The target is ribosome-binding factor A from Entomospira, possibly a single domain of it.

Target sequence: MNTRRQQRLASTIEQTIMLAISQGEIKDPRVKSEIVITEIDLARDMSQVKVYVGSYLSKDELERAVEGLNSASGLMRSILGRVLQTKQTPRPIFIMDERLKEGFYLGKKIVQANRAAGITEEDVKKAQAEGFGQE

Starting antibody Fv, numbered sequentially along each chain: VH: QVQLQESGAELVRPGASVKLSCKASGYTITDYAMNWVKQRPGQGLEWIGNIYYYRGYINYNQKFKDKATLTVDKSSNTAYIQLSSPTSEDSAVYYCTRADVLSEYWGQGTTLTVSA VL: DIQLTQSPALMSASPGEKVTMTCSASSSQYQPYWYQQKPRSSPKPWIYLTPFLTSGVPARFSGSGSGTSYSLTISSMEAEDAATYYCQQSRKRAYTFGGGTKLELK

Here is the predicted structure of the unmutated complex.
Amino acid sequence: MNTRRQQRLASTIEQTIMLAISQGEIKDPRVKSEIVITEIDLARDMSQVKVYVGSYLSKDELERAVEGLNSASGLMRSILGRVLQTKQTPRPIFIMDERLKEGFYLGKKIVQANRAAGITEEDVKKAQAEGFGQE
Amino acid sequence: QVQLQESGAELVRPGASVKLSCKASGYTITDYAMNWVKQRPGQGLEWIGNIYYYRGYINYNQKFKDKATLTVDKSSNTAYIQLSSPTSEDSAVYYCTRADVLSEYWGQGTTLTVSA
Amino acid sequence: DIQLTQSPALMSASPGEKVTMTCSASSSQYQPYWYQQKPRSSPKPWIYLTPFLTSGVPARFSGSGSGTSYSLTISSMEAEDAATYYCQQSRKRAYTFGGGTKLELK
């Protein structure tokens, strides 16, 4: 797989995962829609994809969200399998971005990810104020 | 097999409130957001809003916030759209569609005619 | 607020012709979805997260694009392809549809 194709696949994986989270397909209540992907590391052999996540949530809330995402890894792999149309579907592994809370860097990645998803800074502020996971 | 079955065509007088239904089968309706989409004759698609029972949210397109009320009945696995004070501008086909990554499931549409 | 502009609004093609229609967004977006709609029918999912074809869509269809500009292409027009095509993008769970491109058989 050449570098250009691998980059396009990683972008598709990122957008698929973000859309599944934002649309509520992941039922685990620890998984909040404020989560953003800060980095994708797709294995060249397509065996796995490391998905680094950040958020405006507290460190404890983000850690719980990562646990929820990994608990739903099988569902997420199934969604990826329907989207990617490749011979092998990578297994997603969700990792808390430990460079987190370096506000400038994380803020820049969140703004970039939100812009790609059409999410504005105003939208993020509203979501933080409204809360998610209500019954 | 996921299917969305909408109610039959409706003819109403102006001002007489109307409630259209979308019955889900093959999944539990409360587990996904349900979108509603309007299409007037010869016109494009307009998003009205969505409702997600599990997460407890309802979002409306600003254009429809005073026109449409979205609800879900868990016991009948059915989503509803109620239109207040219908006018001829509300005559349209109304679709329900389940929010998911593939966007595969659409109802067949319900034609609403508001008589002059 | 994302606005999606499709062009052309109306086009015709003879059997065998290559067809290209576009969808432009007012800002960066997810890769758009595309729907095919024939008269008196509900919209049918056609392309998801451009460029991926929905199951059962003929291989003559393709999607492409990046950033704010995307397109749907039919490599060789067939009579059954005459329909209206809509692009769609979601933001904060809200959907935005383009105005549609009506494709007629010449």

All structures and binding outcomes here come from a predictive model, and none is measured.

## Mutant 1

VH Tyr32Asp/Val101Tyr edits CDR-H1 and CDR-H3. The starting design has no reliable pose, so neither old residue has known contacts. The predicted interface is likely worse than that of the start. The mutant cannot be placed confidently either, leaving no structural explanation, and the start remains the working design.

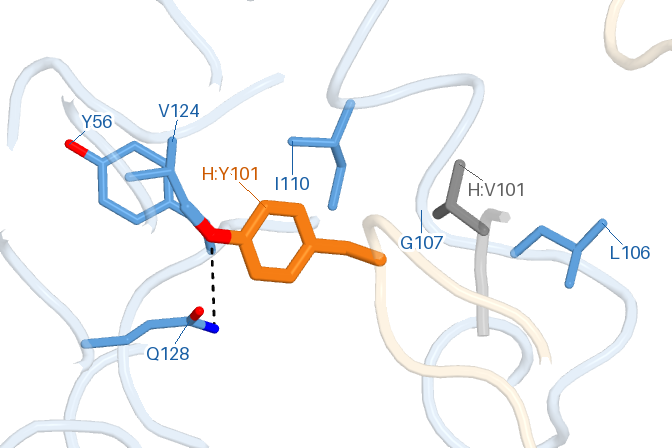
VH Val101Tyr near target Tyr56, Leu106 and Ile110, overlaid on the mutant's pose, with the old side chain gray, the new orange and the target blue. Each close-up shows one of several predicted models, with close polar atoms joined by dashes; only those that persist from model to model count as bonds in the text.

## Mutant 2

VH Ala99Pro/Asp100Tyr and VL Gln31Leu replace residues in CDR-H3 and CDR-L1, again without known partners. Predicted binding is diminished. There is still no dependable pose to interpret, and the edits are dropped.

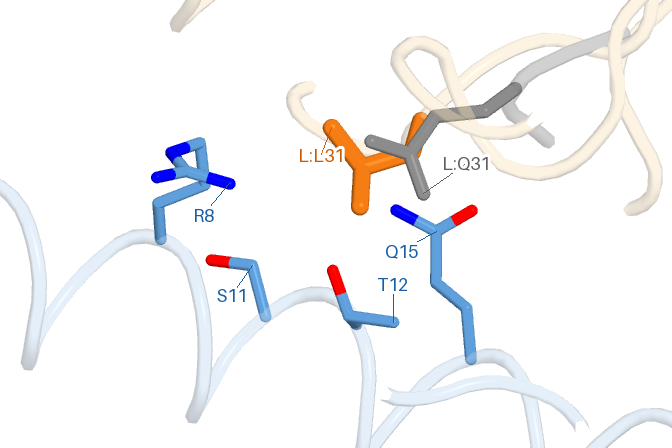
VL Gln31Leu with target Arg8, Ser11, Thr12 and Gln15.

## Mutant 3

VH Tyr54Phe and VL Tyr33Asn change two tyrosines with no assigned contacts, in CDR-H2 and CDR-L1. In modelled binding, this is a step backward. The pose remains unresolved and offers no reason, so both tyrosines stay.

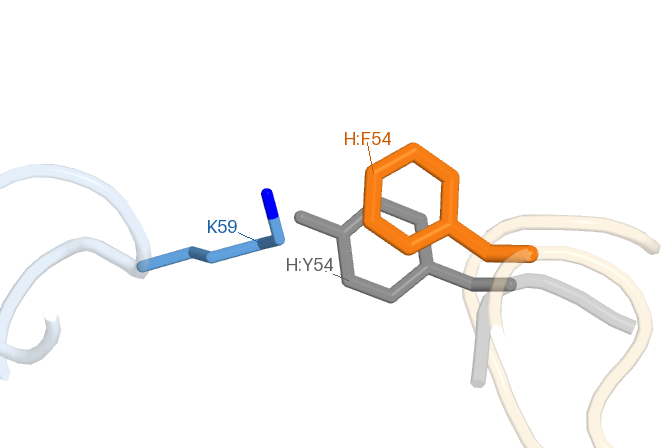
VH Tyr54Phe with target Lys59, overlaid on the mutant's pose.

## Mutant 4

VH Asp31Trp/Asp100Thr replaces two acids in CDR-H1 and CDR-H3, neither with established contacts. My read of the prediction is a probable gain in affinity, and this becomes the working design.

A confident pose emerges. VH Trp31 lies against target Lys27 and hydrogen-bonds to it through its own backbone, while VH Thr100 rests on target Glu25. The indole plausibly suits lysine's long aliphatic stem, and threonine avoids putting one acid beside another. Their contributions cannot be separated.

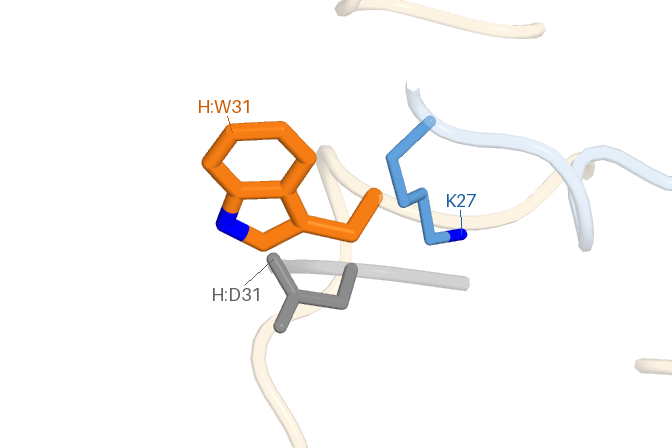
VH Asp31Trp with target Lys27.

## Mutant 5

In VH Arg55Tyr/Leu102Glu, the CDR-H2 arginine hydrogen-bonds to the backbone of target Ile26, Asp28 and Val31, and the CDR-H3 leucine contacts target Arg82 and Val83. Predicted binding deteriorates sharply, and the pair is rejected.

The pose is no longer reliable. Tyrosine probably cannot serve several backbone carbonyls as a guanidinium can, and glutamate may suit the nonpolar contact poorly, even with target Arg82 nearby.

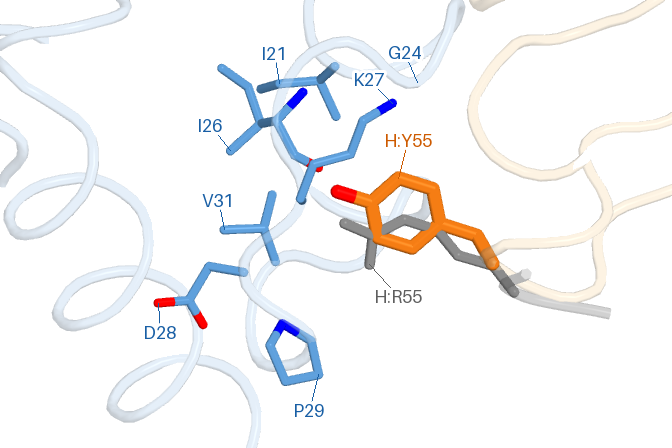
VH Arg55Tyr, laid onto the earlier pose, with target Ile26, Asp28 and Val31.

## Mutant 6

VH Thr100Pro alters the residue resting on target Glu25. The modelled interface is likely far worse than the working design's, so threonine stays.

This edit alone costs the confident pose. Proline removes a backbone NH and restricts the chain, which may distort CDR-H3.

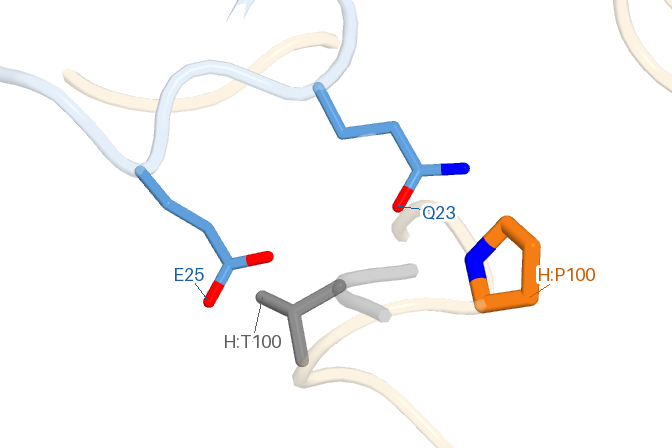
VH Thr100Pro, laid onto the earlier pose, with target Gln23 and Glu25.

## Mutant 7

VH Ala33Met lengthens a CDR-H1 side chain that only grazes target Ser22 and Gln23. Predicted binding is enhanced, and the edit is carried forward.

Methionine makes the same faint contacts, but the pose shifts. VH Tyr52 gains a hydrogen bond to target Lys27, VH Tyr54 packs against that lysine, and VL Arg93 bonds to target Ser33. The benefit seems indirect, arising from how the binder sits.

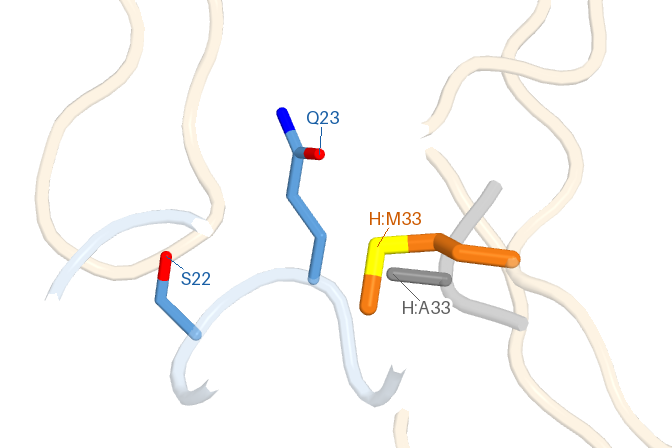
VH Ala33Met with target Ser22 and Gln23.

## Mutant 8

VH Thr100Asp and VL Tyr30Ser/Phe52Trp replace residues lying against target Glu25, Gln15 and Thr12, respectively. In predicted binding, this is a large step backward, and none is kept.

The mutant has no dependable pose. Aspartate may repel target Glu25, consistent with the starting design's lack of a pose, but the smaller serine or bulkier tryptophan could also be responsible.

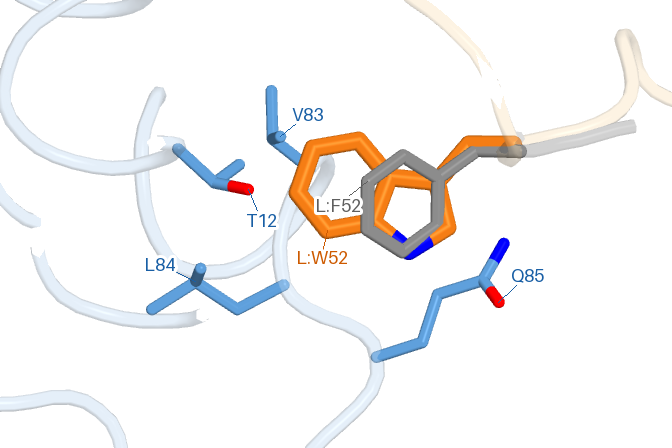
VL Phe52Trp, laid onto the earlier pose, with target Thr12, Val83, Leu84 and Gln85.

## Mutant 9

The edits are VH Tyr54Asp/Arg55Trp and VL Arg93Gln. VH Tyr54 packs against target Lys27 and bonds to its backbone, VH Arg55 holds its three backbone partners, and VL Arg93 contacts target Ser22 and bonds to Ser33. I read the prediction as a probable large loss in affinity, so the working design stands.

No reliable pose survives. Disrupting the CDR-H2 hold on the target loop is a plausible cause, though the VL edit may contribute.

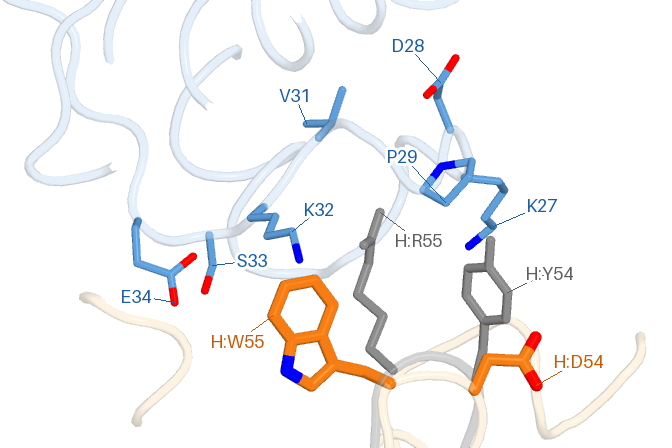
VH Tyr54Asp/Arg55Trp, laid onto the earlier pose, with target Lys27, Asp28, Pro29 and Val31.

## Mutant 10

VL Tyr95Arg changes a CDR-L3 residue that just brushes target Gln23. Modelled binding improves, and the edit joins the working design.

The arginine has no persistent target contact, so direct interactions do not explain the gain. The backbone of VL Lys92 now bonds to target Ser22, suggesting an adjustment of the loop.

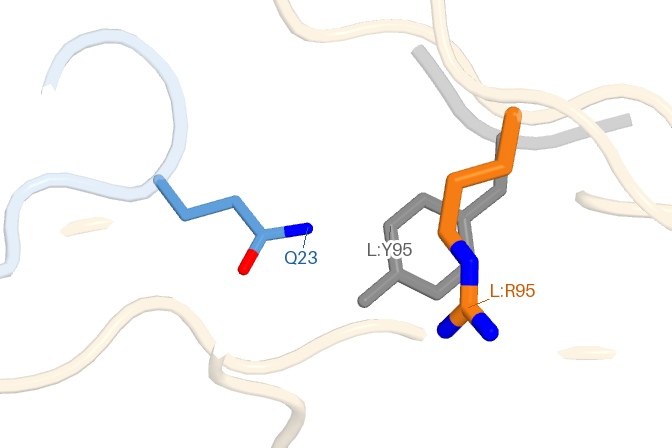
VL Tyr95Arg with target Gln23.

## Mutant 11

VH Tyr52Gly removes a side chain that covers target Gly24 and hydrogen-bonds to both its backbone and target Lys27. The predicted interface is likely much worse, and tyrosine is retained.

Glycine makes no lasting contact, and VL Tyr48 loses its bond to the backbone of target Arg82. New packing, by VH Met33 on target Gln23 and VL Tyr30 on target Met18, does not compensate. Tyrosine probably fits because target Gly24, lacking a side chain, lets a ring approach closely.

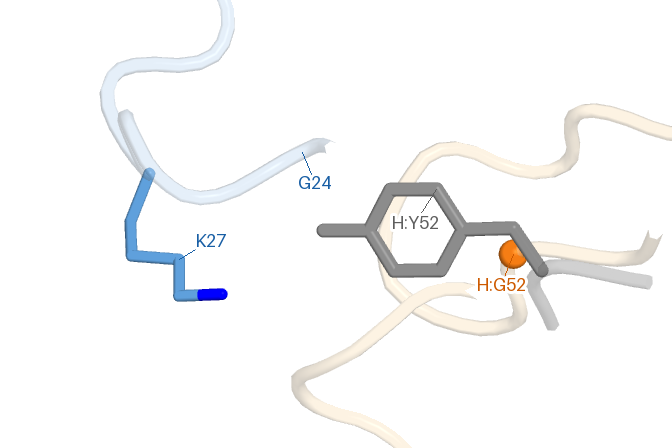
VH Tyr52Gly with target Gly24 and Lys27.

## Mutant 12

VH Leu102Ile is combined with VL Ser90Val/Arg93Phe. The leucine contacts target Ile79, Arg82 and Val83, the serine skims target Leu19 and Gln23, and the arginine bonds to target Ser33. Predicted binding is enhanced, and all three edits are adopted.

In a shifted pose, VH Ile102 keeps target Arg82 and Val83, VL Val90 packs against target Leu19, and VL Phe93 lies on target Ser33. The VL Lys92 backbone and VL Arg95 gain bonds to target Gln23. VH Val101 trades target Gln23 and Ile79 for Thr16, and VL Phe52 leaves target Val83. Better nonpolar cover of target Leu19 may help, but no edit is isolated.

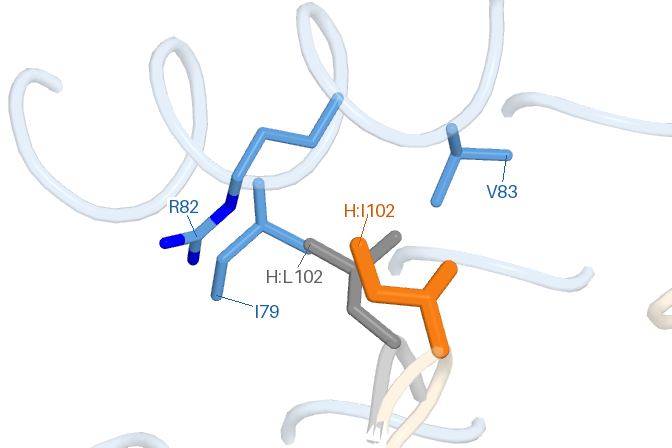
VH Leu102Ile with target Ile79, Arg82 and Val83.

## Mutant 13

VH Trp31Asp and VL Lys92Gly change residues whose backbones bond to target Lys27 and to target Ser22 and Gln23, respectively. The tryptophan also packs against Lys27. In computed binding, this is a step down, and both are discarded.

Those backbone bonds persist, but the pose shifts and the indole packing disappears. VL Gln29 loses its bond to target Gln15, which VL Tyr30 now contacts. Target Lys27 may prefer aromatic cover to an opposite charge here, although glycine could also loosen CDR-L3.

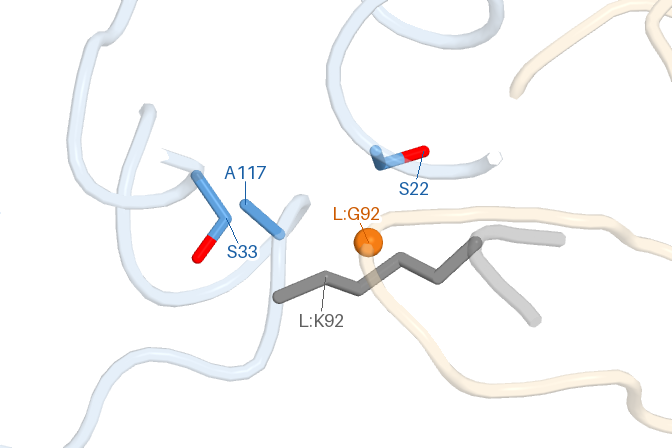
VL Lys92Gly with target Ser22, Ser33 and Ala117.

## Mutant 14

VH Tyr52Arg/Arg55Lys edits the tyrosine engaging target Gly24 and Lys27 and the arginine bonding to the target loop's backbone. My read is a probable large drop in predicted affinity, so neither is kept.

The pose moves, and VH Arg52 only grazes target Gly24 and Ile26. VH Lys55 contacts target Pro29 and bonds to the backbone of Pro29 and Val31. Target Lys27 loses its bond from VH Trp31 and its packing with VH Tyr54. Positive charge alone apparently cannot replace the original geometry.

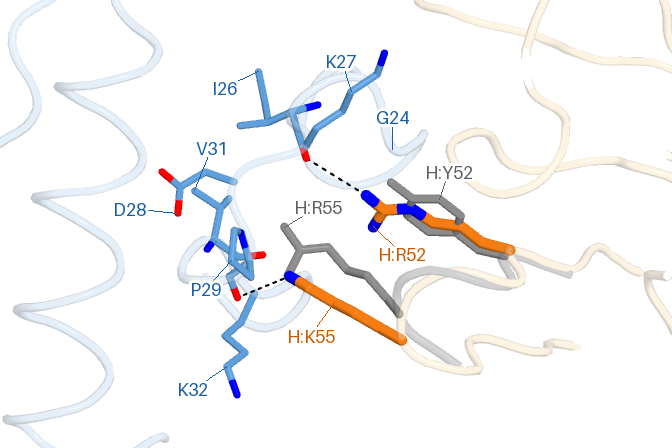
VH Tyr52Arg/Arg55Lys, overlaid on the mutant's pose, with target Gly24, Ile26, Lys27, Pro29 and Val31.

## Mutant 15

VH Thr30Ala/Tyr32Arg changes two CDR-H1 residues without stable target contacts. Modelled binding deteriorates greatly, and the working design is unchanged.

VH Ala30 stays out of contact, but VH Arg32 sits close to target Lys27. The pose shifts, and VH Trp31, Tyr52 and Tyr54 all lose their hydrogen bonds to that residue. Charge repulsion is the likeliest reason, though the arginine is not tested alone.

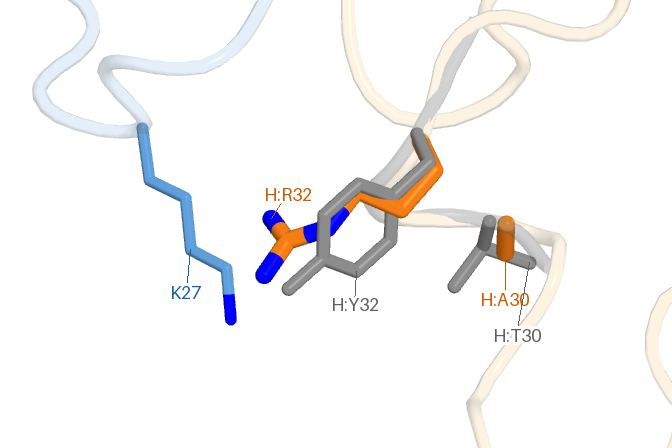
VH Thr30Ala/Tyr32Arg, overlaid on the mutant's pose, with target Lys27.

## Mutant 16

VL Leu53Ile changes a CDR-L2 residue in marginal contact with target Gln85. The predicted interface is likely about equal to the working design's, and leucine stays.

Isoleucine is just as peripheral, which probably explains the tolerance. VL Tyr30 replaces VL Gln29 at target Gln15, and VL Phe52 regains target Val83.

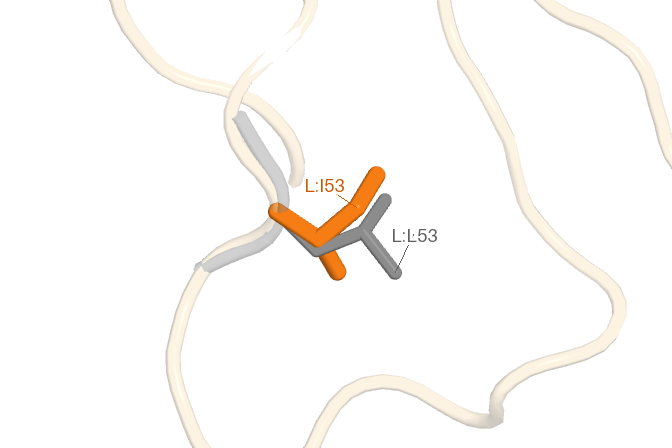
Close-up of VL Leu53Ile, with no target residue near enough to draw.

## Mutant 17

VL Leu53Val/Phe93Leu shrinks the leucine near target Gln85 and the phenylalanine on target Ser33. Predicted binding is diminished, and the pair is dropped.

VL Val53 remains marginal, while VL Leu93 leaves target Ser33 and only brushes Ser22 and Gln23. As the pose shifts, VL Leu49 gains target Val83, but VH Val101 loses target Thr16 and VL Tyr33 loses target Leu19. Removing the ring is the more plausible cause, though it is not isolated.

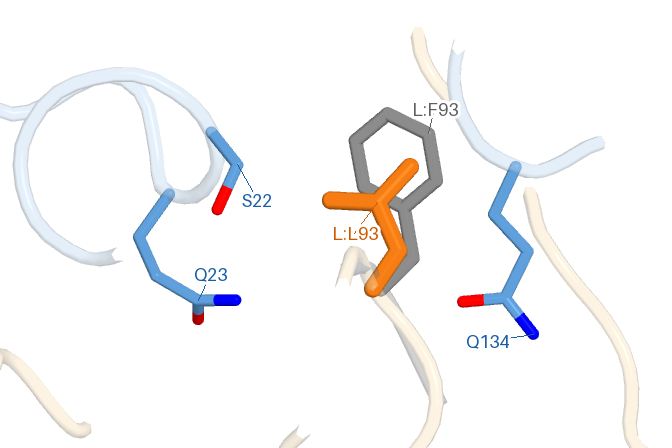
VL Phe93Leu, overlaid on the mutant's pose, with target Ser22, Gln23 and Gln134.

## What the target wants

The best design is mutant 12, carrying VH Asp31Trp/Ala33Met/Asp100Thr/Leu102Ile and VL Ser90Val/Arg93Phe/Tyr95Arg. It has a confident modelled interface and is predicted to bind far better than the start.

Final sequence: VH: QVQLQESGAELVRPGASVKLSCKASGYTITWYMMNWVKQRPGQGLEWIGNIYYYRGYINYNQKFKDKATLTVDKSSNTAYIQLSSPTSEDSAVYYCTRATVISEYWGQGTTLTVSA VL: DIQLTQSPALMSASPGEKVTMTCSASSSQYQPYWYQQKPRSSPKPWIYLTPFLTSGVPARFSGSGSGTSYSLTISSMEAEDAATYYCQQVRKFARTFGGGTKLELK

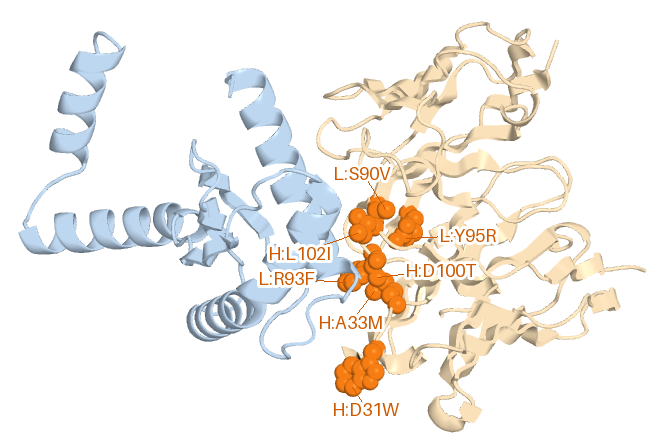
The final complex, with the target pale blue, the binder pale orange and side chains differing from the start as orange spheres.

The predictions favor a firm hold on the target loop from Gly24 to Ser33. Aromatic VH Trp31, Tyr52 and Tyr54 surround target Lys27, VH Arg55 bonds to the loop's backbone, and neutral VH Thr100 meets target Glu25. VH Tyr57 and VL Phe93 cover target Ser33.

On the helices, they favor nonpolar packing: VH Val101, VL Tyr33 and VL Val90 at target Leu19, VH Ile102 and framework VL Tyr48 at target Val83, and VL Phe52 at target Thr12 and Leu84. The VL Lys92 backbone and VL Arg95 supply hydrogen bonds to target Gln23. Methionine at VH 33 and arginine at VL 95 each help as single edits, apparently indirectly.

The clearest things to avoid are glycine at VH 52 and proline at VH 100. On evidence from combined edits, the predictions also disfavor replacing VH Arg55, placing an acid at VH 100 or 102, and adding positive charge beside target Lys27.